Tuning a minibinder against YhcF

The starting design is an 84-residue minibinder modelled against YhcF, a GntR-family DNA-binding transcriptional regulator from the Terrabacteria group. Its fourth strand pairs with the target's N-terminal strand, with the binder's helix alongside. Structures and binding outcomes here all come from computation, not experiment.

Target: MLLSIDFGSDQPIYTQIRNGIVTGIASGTLKDGDSLPSVRTLGAEIGVNLHTVNKAYQLLQSEGFIEIQRRRGTFIKAGNAAKNAAEFLKNCGDPLKTIVSEAVTRRVDRAVLHQMIDHMYDELEGNES

Starting design: MIEVRILRDDDRFVVEWVRRDSGKGYLRITVTFPDGSRLVIIFAGNDDSDRRDPLEQYLRHRDEVERLIERLKERIRRRRERRQ

The binder's Arg38, Val40 and Ile42 hydrogen-bond, backbone to backbone, along the target's Leu2 to Phe7. Its Arg20 and Arg28 form salt bridges with target Glu45, and its Arg75 with target Asp6. Each round mutates the binder, starting from the best design so far.

Problem: What do L39R and I41F do? Both sit on the pairing strand, Leu39 against target Asp6 and Ile41 against target Met1 and Ser4.

Solution: Predicted affinity falls sharply, and the binder has no reliable placement. Added charge or bulk may disturb the strand.

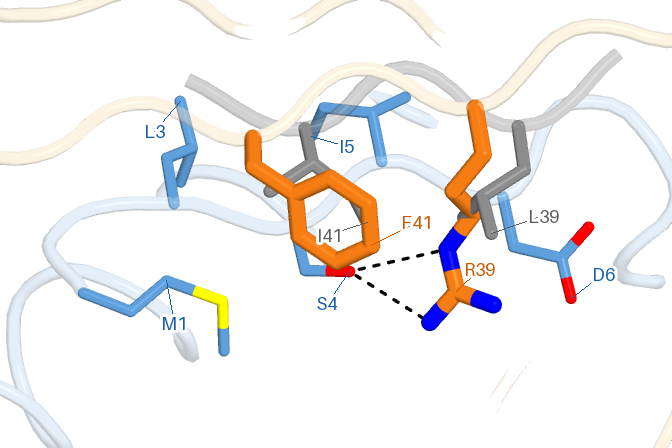
L39R and I41F near target Met1, Ser4 and Asp6, with old side chains gray, new ones orange and target residues blue. The close-ups each come from a single predicted structure, whose polar contacts are dashed; only those that persist from model to model count as bonds in the text.

Problem: How do S22E and K24Y fare? Ser22, in a loop, has no lasting target contact, and Lys24, on the third strand, grazes target Ser35.

Solution: Predicted affinity rises, and both mutations are kept. Tyr24 hydrogen-bonds to the backbone of target Ser35 and rests against Ser35 and Leu36, while Glu22 makes no steady contact. The ring's broader surface is the likely contributor, though it is not tested alone.

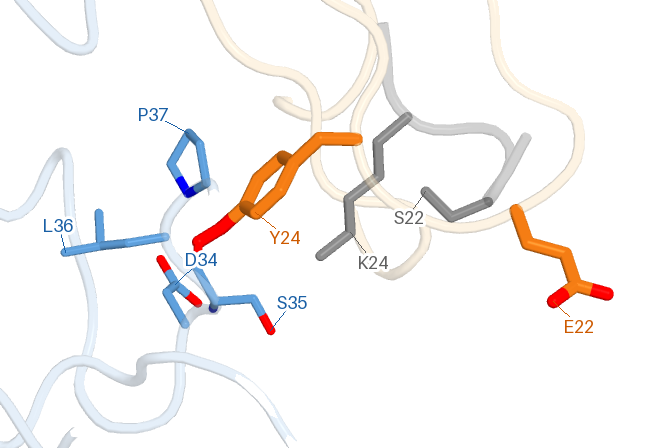
K24Y and S22E with target Asp34 through Pro37.

Problem: What about R28K with I42S? Arg28, on the third strand, bridges to target Glu45. Ile42 pairs with target Leu2 and Leu3 and leans on Leu2 and Glu45.

Solution: Predicted affinity falls steeply, with no dependable docking. Small, polar serine may leave a gap in the middle of the interface.

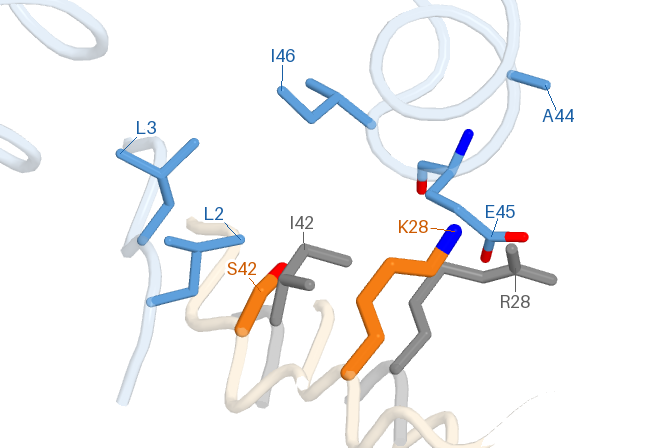
I42S and R28K overlaid on the earlier pose, near target Leu2, Leu3 and Glu45.

Problem: How do I42V and A44S compare? Both Ile42 and Ala44, further along the pairing strand, have contacted target Leu2.

Solution: Predicted affinity falls, and the pose shifts. Val42 leaves target Leu2 and touches Glu45 and Ile46, while Ser44 hydrogen-bonds to target Met1 and Glu45. The binder's Arg28 trades its salt bridge for a backbone hydrogen bond, and its Tyr26 loses target Pro37 and Thr41. These losses apparently outweigh the gains.

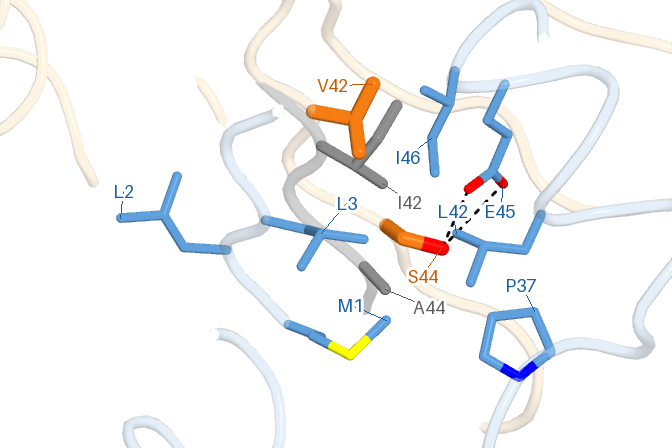
I42V and A44S near target Met1, Leu2, Glu45 and Ile46.

Problem: What follows from Y24L and Q57H? Tyr24 holds target Ser35 and Leu36, and Gln57, on the helix, brushes target Met1.

Solution: There is a large fall in predicted affinity, and the complex becomes uncertain. Leucine lacks tyrosine's ring and hydroxyl, which may matter, but His57 could also contribute.

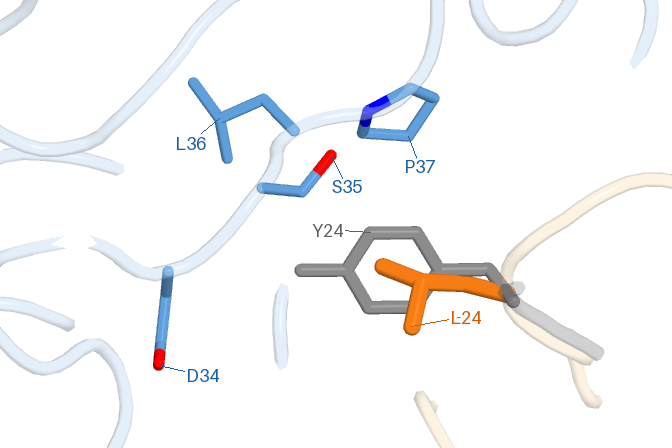
Y24L beside target Ser35, Leu36 and Pro37.

Problem: And Y24D with I42P? Tyr24 lies on the target's Ser35 loop, while Ile42 pairs with its N-terminal strand.

Solution: Predicted affinity falls a long way, leaving no trustworthy pose. Proline has no backbone NH to donate for strand pairing, and aspartate brings negative charge near target Asp34. Either could be costly.

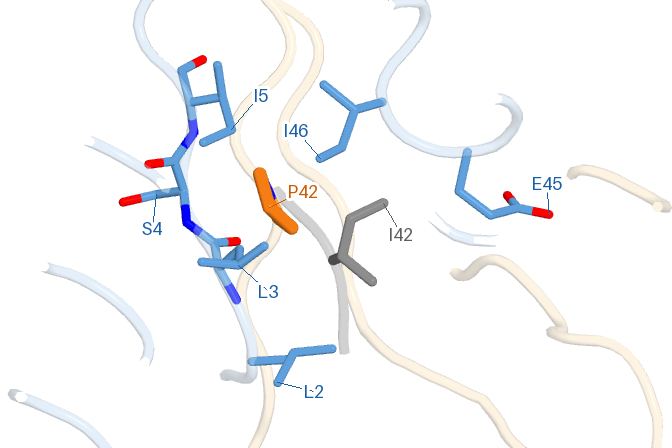
I42P overlaid on the earlier pose, near target Leu2, Leu3 and Glu45.

Problem: What happens with F43L and L68Y? Phe43, on the pairing strand, covers target Met1, and Leu68, on the helix, just reaches target Ser4.

Solution: The fall in predicted affinity is large, and placement is unresolved. Shrinking one side chain while enlarging another may upset how the binder's helix and sheet fit together.

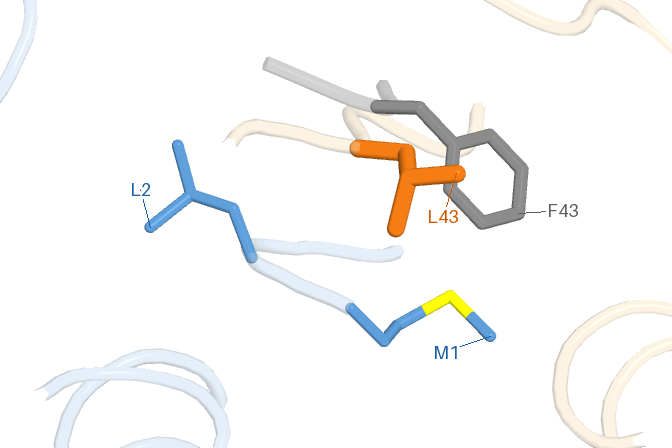
F43L beside target Met1 and Leu2.

Problem: How does I41L do alongside R79H? Ile41 touches target Met1 and Ser4, and Arg79, on the helix, sits lightly against target Gly8.

Solution: Predicted affinity falls heavily, without a settled pose. Leucine favors strands less than isoleucine does, and histidine has less reach than arginine, but the contacts establish neither as the cause.

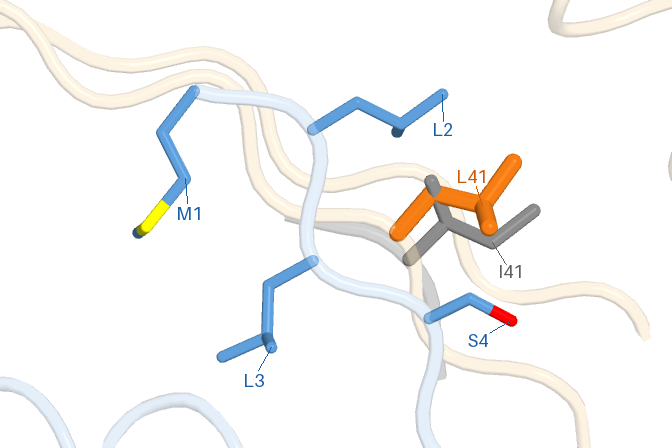
I41L beside target Met1 through Ser4.

Problem: What comes of L39W and V65I? Leu39 meets target Asp6, and Val65, on the helix, skims target Met1.

Solution: Predicted affinity falls markedly, and no convincing complex emerges. Both side chains grow, so crowding is plausible.

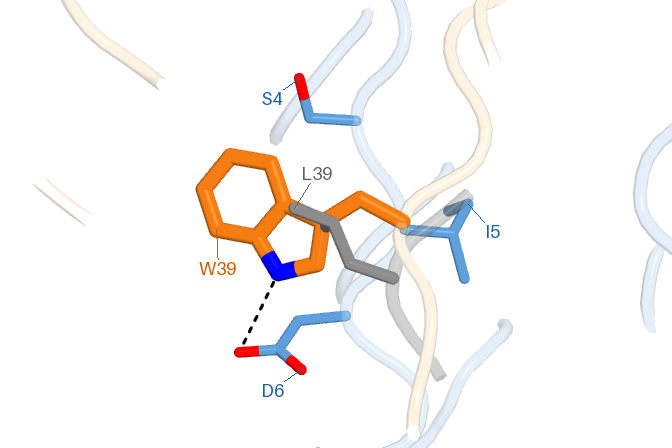
L39W beside target Ser4, Ile5 and Asp6.

Problem: How about L39E and H61Y? Leu39 lies by target Asp6, while His61, on the helix, is in faint contact with target Met1.

Solution: Predicted affinity falls sharply, with docking in doubt. Glutamate could repel target Asp6, but variants carrying arginine or tryptophan here also lose, suggesting that leucine's size and nonpolar character matter.

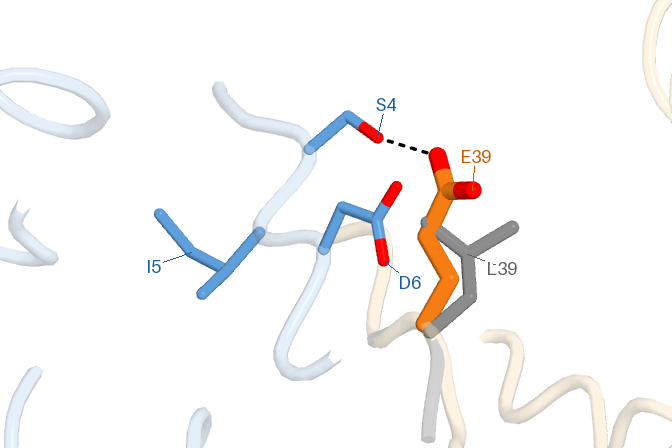
L39E near target Ser4, Ile5 and Asp6.

Problem: What do E64M and L72R bring? On the helix, Glu64 touches target Met1 and Leu72 touches target Asp6.

Solution: They bring a steep fall in predicted affinity and no reliable pose. Methionine beside methionine and arginine beside aspartate look compatible, so the contacts leave this unexplained.

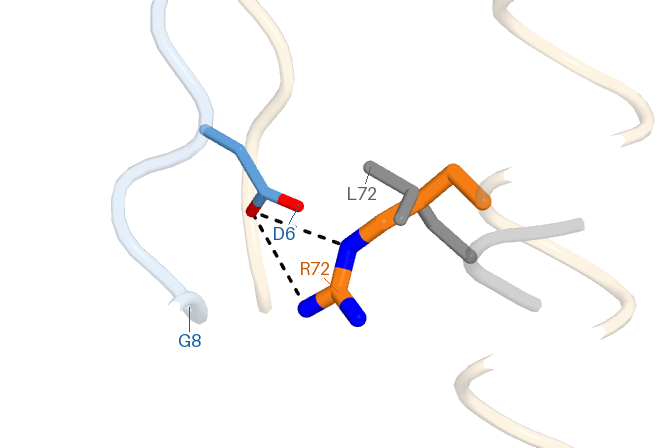
L72R near target Asp6 and Gly8.

Problem: What is the effect of I41Y and I42R? Ile41 faces target Met1 and Ser4, and Ile42 faces target Leu2 and Glu45.

Solution: Predicted affinity falls far, and the binder's position is unclear. Two larger, more polar residues probably fit the pairing strand poorly, even with target Glu45 near the arginine.

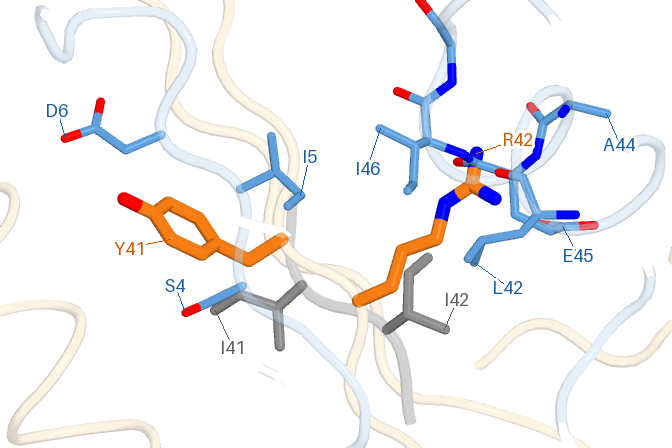
I42R and I41Y overlaid on the earlier pose, near target Ser4, Glu45 and Ile46.

Problem: Where do V40R and I42A lead? Val40 pairs with target Ile5 and nestles against Phe7, while Ile42 pairs with target Leu2 and Leu3.

Solution: Predicted affinity again falls heavily, with no credible docking. Losing two branched, nonpolar side chains likely weakens both the strand and its packing.

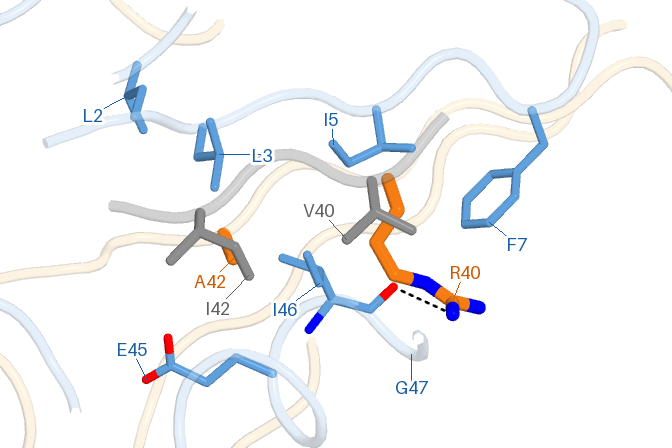
V40R and I42A near target Leu2, Ile5, Phe7 and Glu45.

Problem: How does R28K fare with I42V? Arg28 and Ile42 both contact target Glu45, and Ile42 also meets target Leu2.

Solution: Predicted affinity falls. Lys28 hydrogen-bonds to the backbone of target Glu45 but makes no salt bridge. Val42 keeps the strand pairing but loses its side-chain contacts. The binder's Val40 gains target Ile46, while its Ala44 loses target Leu2. Only position 42 differs from round three, so valine is better tolerated than serine, probably because it remains branched and nonpolar.

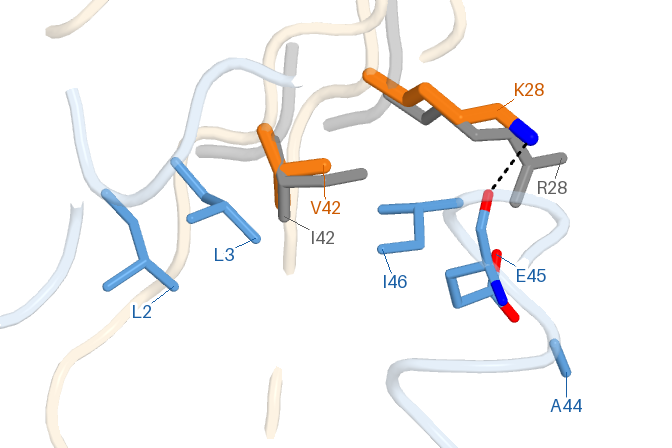
I42V and R28K near target Leu2, Leu3 and Glu45.

Problem: And I42V with R51Q? Ile42 lies against target Leu2 and Glu45, while Arg51, in a loop, is near the like-charged target Lys31.

Solution: Predicted affinity falls steeply, and the pose is uncertain. Removing a possible repulsion should help, so the contacts do not explain a loss this large.

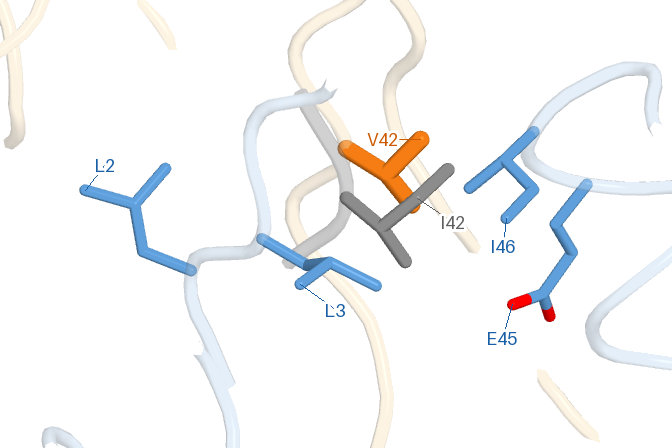
I42V near target Leu2, Leu3, Glu45 and Ile46.

Problem: What do Y26M and R52T do? Tyr26, on the third strand, rests on target Pro37 and Thr41. Arg52, in a loop, has no stable target contact.

Solution: Predicted affinity rises, and both mutations carry forward. Met26 touches target Pro37 and Glu45, and Thr52 grazes target Asp34. The binder's Ile42 gains target Leu42 and its Arg51 meets target Lys31, though its Ala44 loses target Leu2. Flexible methionine may let the surfaces settle closer, but the two mutations cannot be separated.

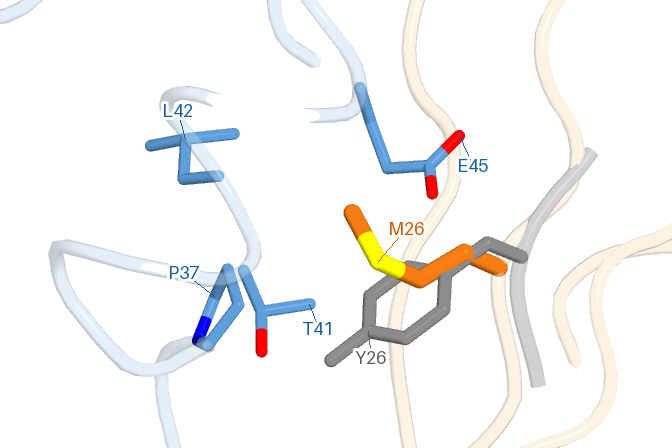
Y26M among target Pro37, Thr41, Leu42 and Glu45.

Problem: What about A44L and R79K? Ala44 now touches target Met1 and pairs with its backbone, and Arg79 hydrogen-bonds to the backbone of target Gly8.

Solution: Predicted affinity falls. Leu44 reaches target Leu2 and Pro37 but gives up Met1, and Lys79 only brushes target Gly8. The binder's Tyr24 loses target Ser35, and its Ile42 loses target Leu42. The bulkier leucine may push these neighbors away.

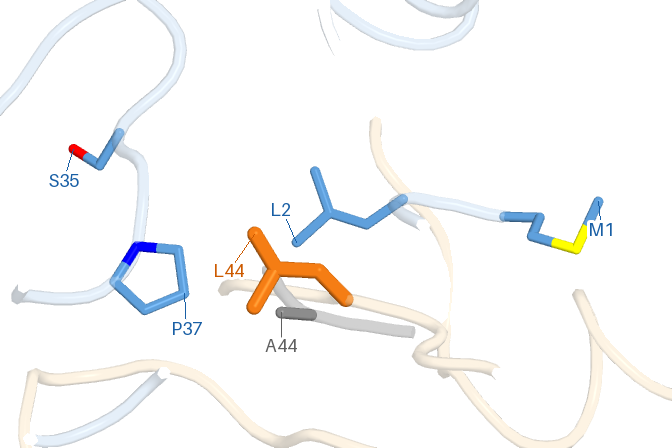
A44L near target Met1, Leu2, Ser35 and Pro37.

The best design overall carries S22E, K24Y, Y26M and R52T. Its modelled interface is confident, and its predicted affinity is far above that of the start.

Final design: MIEVRILRDDDRFVVEWVRRDEGYGMLRITVTFPDGSRLVIIFAGNDDSDRTDPLEQYLRHRDEVERLIERLKERIRRRRERRQ

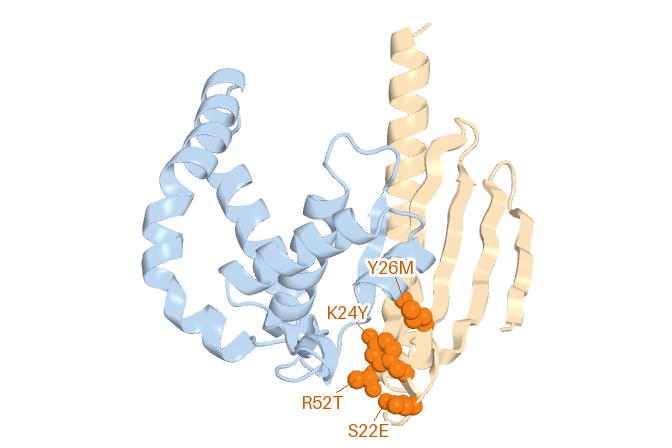
The final complex, with the target pale blue, the binder pale orange and the changed side chains as orange spheres.

For this target, the predictions favor an intact pairing strand, with the binder's Arg38, Val40, Ile42 and Ala44 bonded along the target's Met1 to Phe7. They favor leucine at binder position 39, branched nonpolar residues at 40 to 42, phenylalanine at 43 and alanine at 44. Around that strand, the favored binder has Tyr24 on target Ser35, Met26 on target Pro37, and arginines at 20 and 28 for target Glu45, at 51 for Asp34, at 75 for Asp6 and at 79 for the Gly8 backbone.

The predictions argue against new charge, proline or extra bulk in the pairing strand, against shrinking Ile42, and against replacing those arginines. Because every mutation comes with a partner, these preferences are firmer as a pattern than for any single position.